The target is a DUF1934 domain-containing protein from Eubacteriales.

Target sequence: MQKNATVQIKGTQKYPEGQEDQQELLTFGKFYERNGVFYVVYKEEGKNTTDLGEVTTFITIKAGAVILNRKGAVDLTQEFRKGILNNSIYTTCYGKLWLSVLPHKVESDLTVHGGRISLEYDLFVDDKLVSHNGLSVNVKEDIP

Starting minibinder sequence: MSKRKQKVKISSPRLRERVRRVKEYMKRFKKGGKEGLTPEELFELLEFQAENPNEPAILNVDD

The predicted pose of the binder on its target:
Amino acid sequence: MQKNATVQIKGTQKYPEGQEDQQELLTFGKFYERNGVFYVVYKEEGKNTTDLGEVTTFITIKAGAVILNRKGAVDLTQEFRKGILNNSIYTTCYGKLWLSVLPHKVESDLTVHGGRISLEYDLFVDDKLVSHNGLSVNVKEDIP
Amino acid sequence: MSKRKQKVKISSPRLRERVRRVKEYMKRFKKGGKEGLTPEELFELLEFQAENPNEPAILNVDD
């Protein structure tokens, strides 16, 4: 059964020159489990000033793998498995980028009430290393 | 009960300034398409989105 949930996403990027960026999103979506697989779904709000449409993000969490799907104003599917290079095409109205991710950490600790997903990975654009990234997602079912 | 709103936090002035530039590029792209941007500006816009897995929300931060 899909449950209303609060989702906190933290993203980090560390560049070869030593600069580091961090950002957080607190949002609301759905969380559910089926046959040992967990799903997180949320939408990202757009503003007219950026002309970005709505983007729906789907996160699928299985044993040893996390799949990030973004659909709507952009199109991206990334699969994270420790040590496995994943190639993808990131499509926007501005153009396309060829991405690769090489994960070093793919971990989750989830129950039907929520929990945490943690990724650490190298990001490549057109086969060139861009940054070392972290993605942390905390999910908690909402209580009425 | 009031609706809960999405909240975005950016930790560094460097990233906030980059967001401001990217928003400006998006406005120029809307007005004049690809030709409203230099190749370097267009690449910066695309690369920013690829590097920030929650980029639509970050771009909604008020300046």

All structures and effects on binding described here are computed, and none has been tested experimentally.

Q: What does K9Q/F29T/A57Q, spanning the binder's strand and helices 1 and 3, do to the starting design?

A: Predicted affinity falls sharply, and the start remains the parent sequence. In it, binder K9 pairs its backbone with target E24, while binder F29 and A57 rest against target Y94 and L25, respectively. The variant cannot be placed reliably. Losing an aromatic ring or crowding the alanine's site could be responsible.

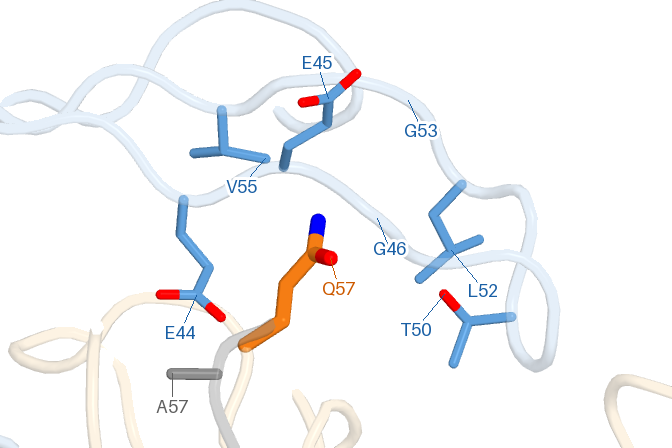
A57Q is shown with the old side chain in gray, the new in orange, and target residues including E44, L52 and V55 in blue. Dashes in these pictures mark polar contacts in a single prediction; some don't hold up in repeat predictions, and the text doesn't count them.

Q: How does F43K/P56A, in helices 2 and 3, fare?

A: Predicted affinity increases, and this becomes the parent sequence. Binder A56 keeps proline's contacts with target E44 and V55, reaches target L52, and forms a backbone hydrogen bond to E44. Alanine has the amide hydrogen that proline lacks, which may explain the gain. Nearby, binder N54 gains a hydrogen bond to target Y42. F43K gives up only glancing contacts, though its effect is not isolated.

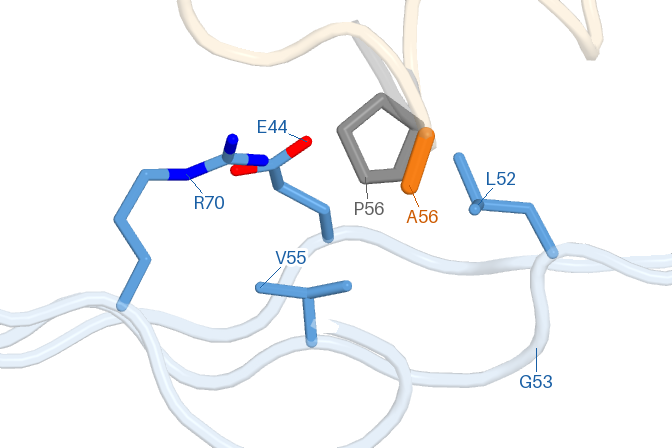
P56A is shown with target E44, L52 and V55.

Q: What follows from K7R/K9R/K34P, in the strand and a loop?

A: Predicted affinity is essentially unchanged, so the parent sequence stays. Binder positions 7 and 9 still pair with target L26 and E24 through backbone hydrogen bonds, which arginine makes as readily as lysine. Binder position 34 has no lasting contact either way.

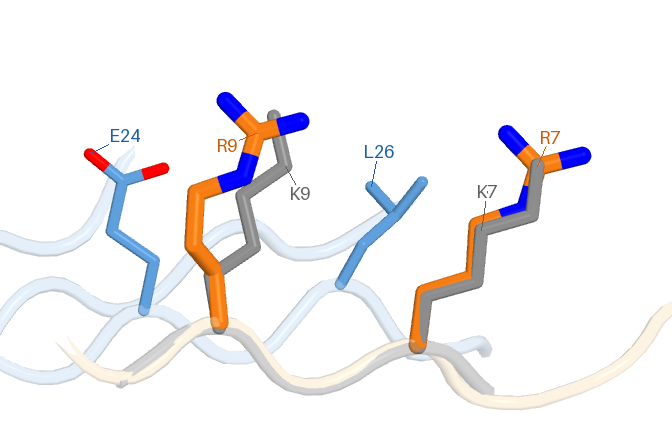
K7R/K9R is shown with target E24 and L26.

Q: What about K27H/A50R, in helices 1 and 2?

A: The pair is computed to be strongly unfavorable and is dropped. Binder A50 sits against target Y90 and L99. Arginine also reaches target L97 and V125, probably paying to bury its charge among hydrophobic side chains, and binder E51 loses contact with target L123. K27H removes only a faint contact with target T49.

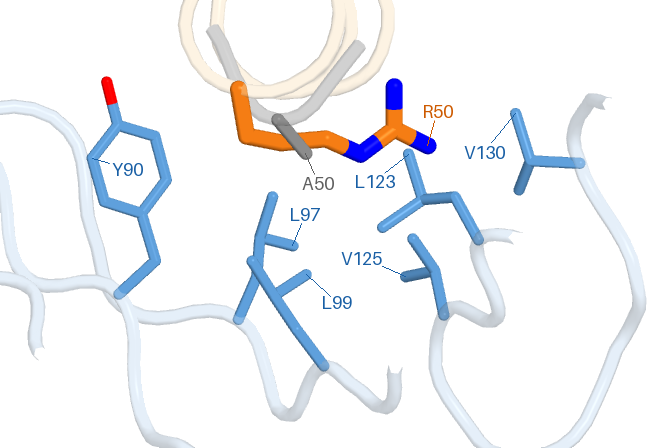
A50R is shown with target Y90, L97, L99 and V125.

Q: How does the complex respond to Q6R/L46P, just before the strand and in helix 2?

A: Predicted affinity decreases greatly, and neither substitution is kept. Binder Q6 normally hydrogen-bonds to target T27, and binder L46 covers target Y94, G95 and L97. No dependable arrangement emerges for the variant, but proline plausibly both disrupts the helix and removes that cover.

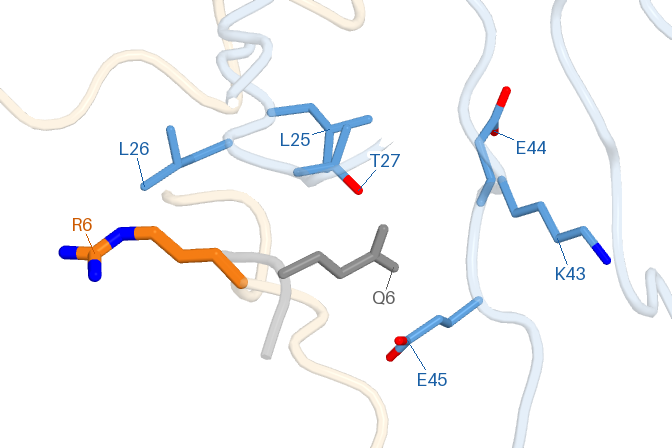
Q6R, overlaid on the parent's pose, is shown with target L25, T27 and E45.

Q: What is the effect of K7W/V8Y/R14H, in the strand and helix 1?

A: Predicted affinity holds about level, and the parent sequence is retained. The binder's new aromatic rings add contact along target Q23 to L26, and binder H14 replaces a salt bridge to target D21 with a hydrogen bond. Binder E51 loses contacts with target Q13 and Y15, so gains and losses may cancel.

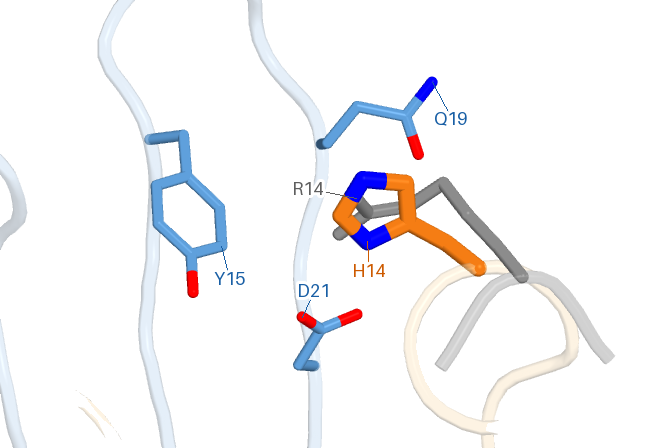
R14H is shown with target Y15, Q19 and D21.

Q: Where does R4M/K30H, in the opening loop and helix 1, lead?

A: There is little change in predicted affinity, and the step is not carried forward. Binder M4 loses the salt bridge to target D142 and only brushes target F28. Binder H30 trades a salt bridge with target D51 for hydrogen bonds to target D51 and Y94, which may compensate.

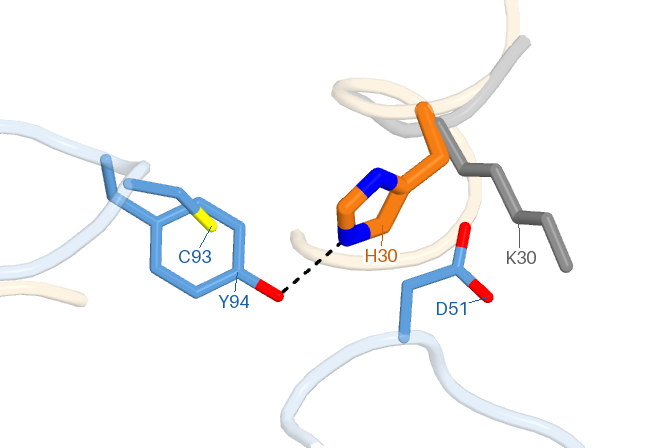
K30H is shown with target D51, C93 and Y94.

Q: And if R4M accompanies a helix 2 substitution, as R4M/A50M?

A: This step is predicted to destabilize the complex and is set aside. Binder M50 extends to target L97, L123, V125 and V130, but binder E51 loses target L123 and binder N52 loses its hydrogen bond to target Q23. Since R4M is tolerated alongside K30H, A50M is the likelier cause. Together with A50R, this suggests that bulk here displaces neighbors even without a charge.

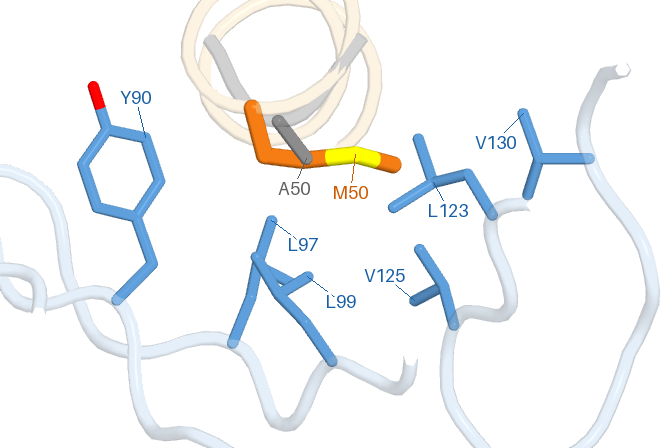
A50M is shown with target Y90, L99, L123 and V130.

Q: What comes of S11K/E55F, just after the strand and in helix 3?

A: Predicted affinity stays much the same, leaving the parent sequence in place. Binder K11 adds a salt bridge to target E24. Binder F55 removes a like-charge pairing with target E44 and touches target V74, but sacrifices a salt bridge to target R70 and a hydrogen bond to target Y90. These exchanges may balance.

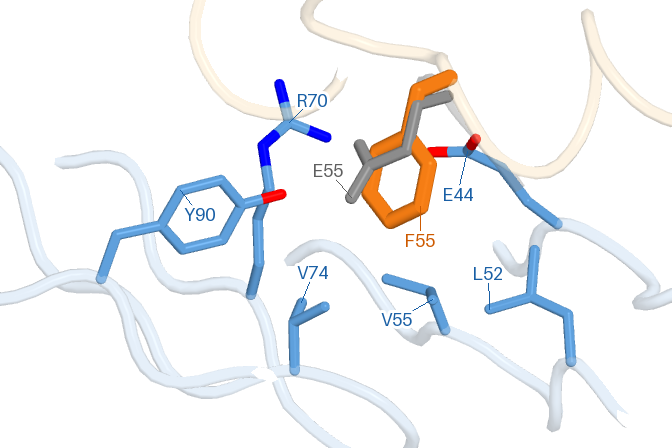
E55F is shown with target E44, R70, V74 and Y90.

Q: How does R4E/M26R, in the opening loop and helix 1, compare with the parent sequence?

A: Predicted affinity falls, and the pair is discarded. Binder E4 lets go of target F28 and D142. Binder M26 lies against target T50 and Y94, whereas arginine forms a salt bridge with target D51 and a hydrogen bond with Y94. These polar links may not repay the lost packing, though the charge reversal could also contribute.

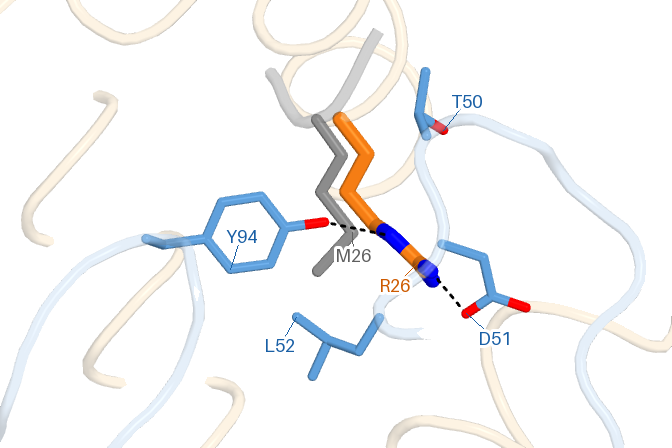
M26R is shown with target T50, D51 and Y94.

Q: What happens with Q6R/R18H, before the strand and in helix 1?

A: The step is computed to be unfavorable and is not adopted. Binder R6 keeps the hydrogen bond to target T27 and adds one to the backbone of target K43, while binder H18 loses a slight contact with target Y15. The cost may lie farther away, where binder E51 and P53 lose target L123 and L135. That Q6R can be modeled in place here points to L46P in the earlier pair.

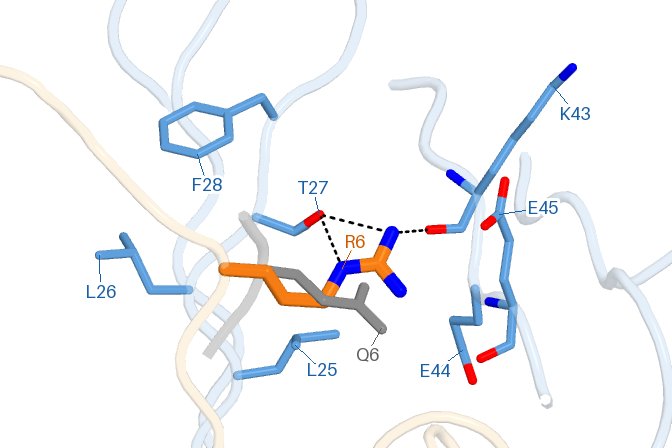
Q6R is shown with target L25, T27 and K43.

Q: What does F48V/I58L, in helices 2 and 3, bring?

A: Predicted affinity rises, and both substitutions join the parent sequence. Binder position 48 has no persistent target contact, and binder L58 touches target Q23 less than isoleucine does, so direct contacts do not explain the gain. The binder may settle differently, as its M26 now meets target L52 and its P53 meets target Q23.

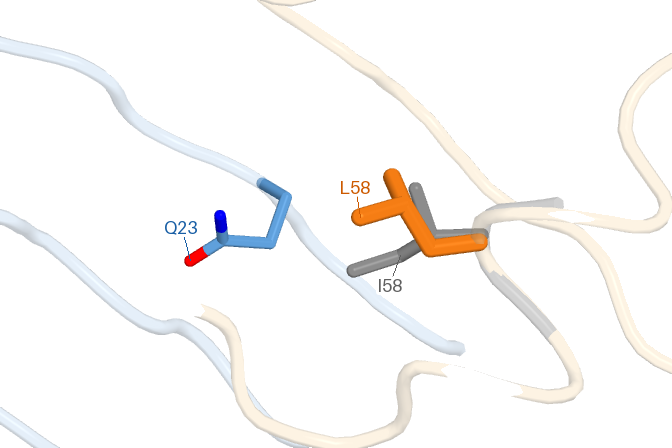
I58L is shown with target Q23.

Q: How does R14S/N54S/A56N, in helix 1 and around the start of helix 3, turn out?

A: Predicted affinity falls steeply, so the parent sequence stands. Binder S14 hydrogen-bonds to target Q19 and D21, binder S54 to target E44, and binder N56 to the backbone of target E44, E45 and G53. Yet binder N54's contacts with target L25 and Y42 disappear. New hydrogen bonds must compete with water and may not replace that fit.

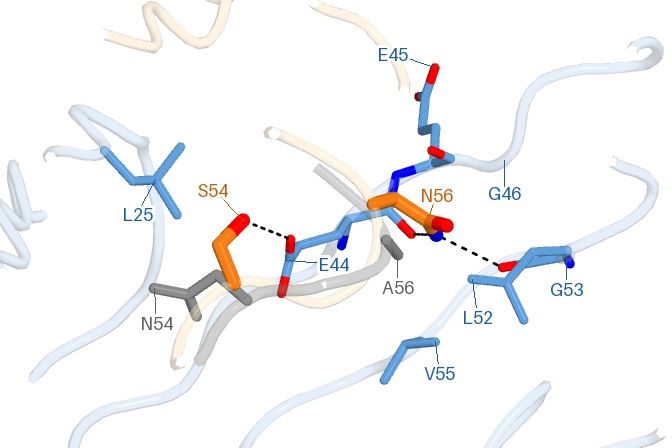
N54S/A56N is shown with target L25, E44, E45 and G53.

Q: What results from F29L/L45P, in helices 1 and 2?

A: The pair is predicted to destabilize the complex greatly and is left behind. Binder L29 still touches target Y94, but binder positions 45 and 49 both lose that ring. Distortion of helix 2 by proline is a likely explanation, as with L46P.

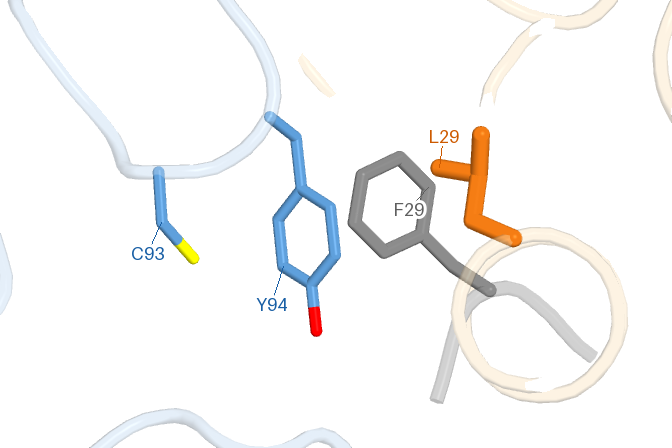
F29L is shown with target C93 and Y94.

Q: What about I10Q/R14T, in the strand and helix 1?

A: Predicted affinity decreases sharply, and the variant is dropped. In the parent sequence, binder I10 only grazes target Q22, while binder R14 contacts target Q19 and D21. With no trustworthy model of the variant, the cause is unclear, though isoleucine may support the binder's own fold.

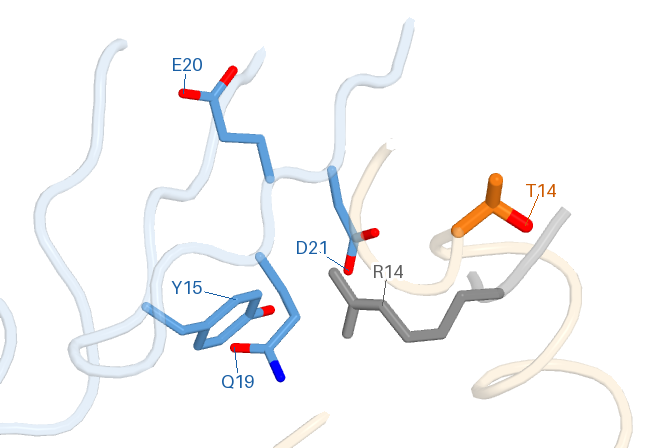
R14T is shown with target Y15, Q19 and D21.

Q: How does S12N/M26F/K30R, before and within helix 1, fare?

A: It is computed to be highly unfavorable and is not kept. Binder N12 adds hydrogen bonds to the backbone of target E20 and Q22. However, binder F26 loses target L52, and binder R30 leaves target D51 for the backbone of target N48. A poorer fit against this target loop may outweigh the additions.

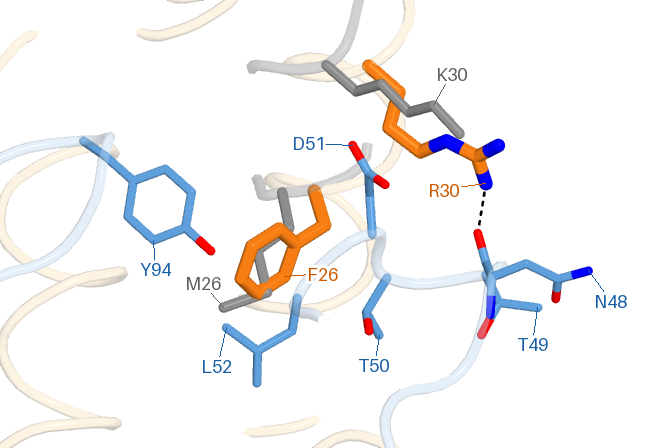
M26F/K30R is shown with target N48, T50, D51, L52 and Y94.

Q: What does S11N/S12R/K30T do in the same regions?

A: Predicted affinity decreases, and the parent sequence remains. Binder N11 gains a hydrogen bond to target E24, and binder R12 swaps a hydrogen bond to target D21 for a salt bridge to target E20. Binder T30 scarcely reaches target D51. Alongside K30H and K30R, this suggests that a polar link to D51 matters, although no step isolates it.

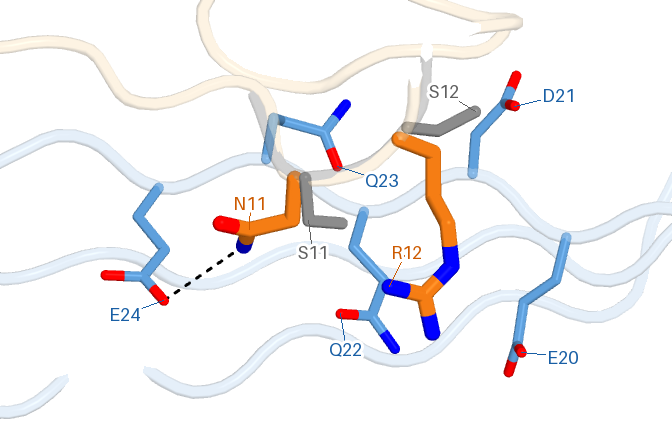
S11N/S12R is shown with target E20, D21, Q22 and E24.

Q: What follows from R14V/E17A/V61A, in helix 1 and the tail?

A: The step is predicted to stabilize the complex and gives a new parent sequence. Binder V14 still rests on target Q19 but has no salt bridge to target D21, so that bridge appears dispensable. Binder A17 makes no lasting contact, and binder A61 just skims target K47. The benefit may come from hydrogen bonds gained elsewhere: binder Q6 to target T27, binder S12 to target Q19, and binder N60 to the backbone of target L52.

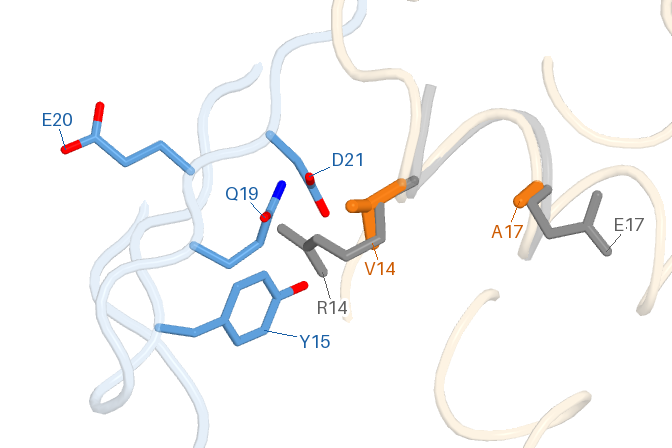
R14V/E17A is shown with target Y15, Q19 and D21.

Q: What is the effect of R18L/D62N, also in helix 1 and the tail?

A: Predicted affinity falls by a wide margin, and neither substitution is retained. Binder R18 lightly touches target Y15, and binder D62 forms a salt bridge with target K47 that neutral asparagine cannot reproduce. That loss may matter, but the variant's placement is too uncertain to tell.

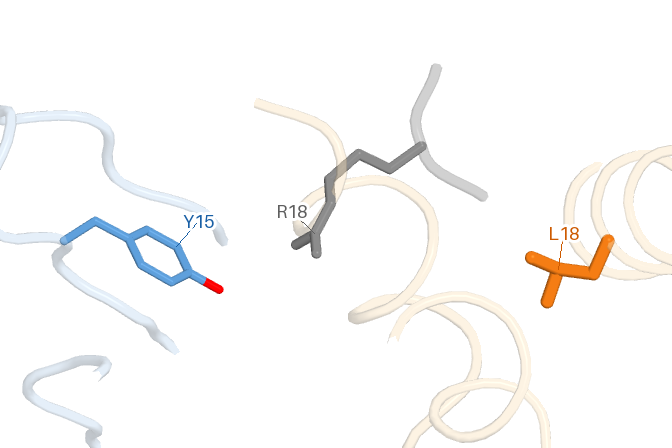
R18L, overlaid on the parent's pose, is shown with target Y15.

The best design overall carries R14V/E17A/F43K/F48V/P56A/I58L/V61A. Its interface is modeled with confidence, and its predicted affinity is far above that of the start.

Final sequence: MSKRKQKVKISSPVLRARVRRVKEYMKRFKKGGKEGLTPEELKELLEVQAENPNEAALLNADD

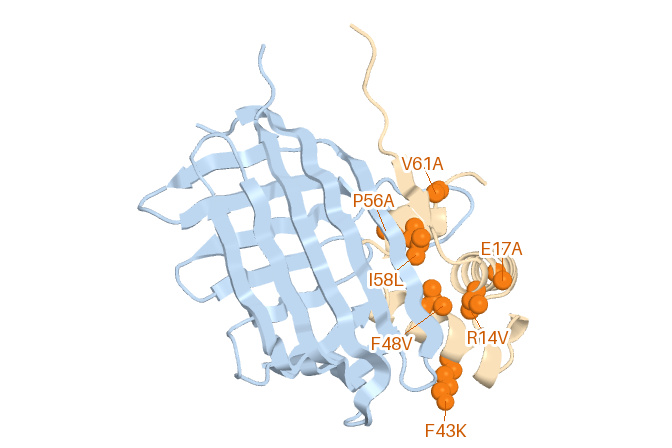
The final complex is shown with the target in pale blue, the binder in pale orange, and side chains that differ from the start as orange spheres.

The predictions favor a binder whose positions 7, 9 and 11 pair through the backbone with target L26, E24 and Q22, with some freedom in side chains. They favor hydrophobic binder residues F29, L42, L45 and L46 around target Y94, and a small A50 against target L99, leaving binder E51 room to reach target Y15, L123 and V130. Along target T50 to L52, they favor the binder's flexible, nonpolar M26 and a position 30 able to bond with target D51. Near target Y42 and E44, they favor binder N54 and a small position 56 with a free backbone amide, while an acidic position 62 may help at target K47.

Since substitutions come in groups, these preferences are inferences. The predictions argue against proline within helix 2, bulk at binder position 50, and trading close packing for extra polar contacts.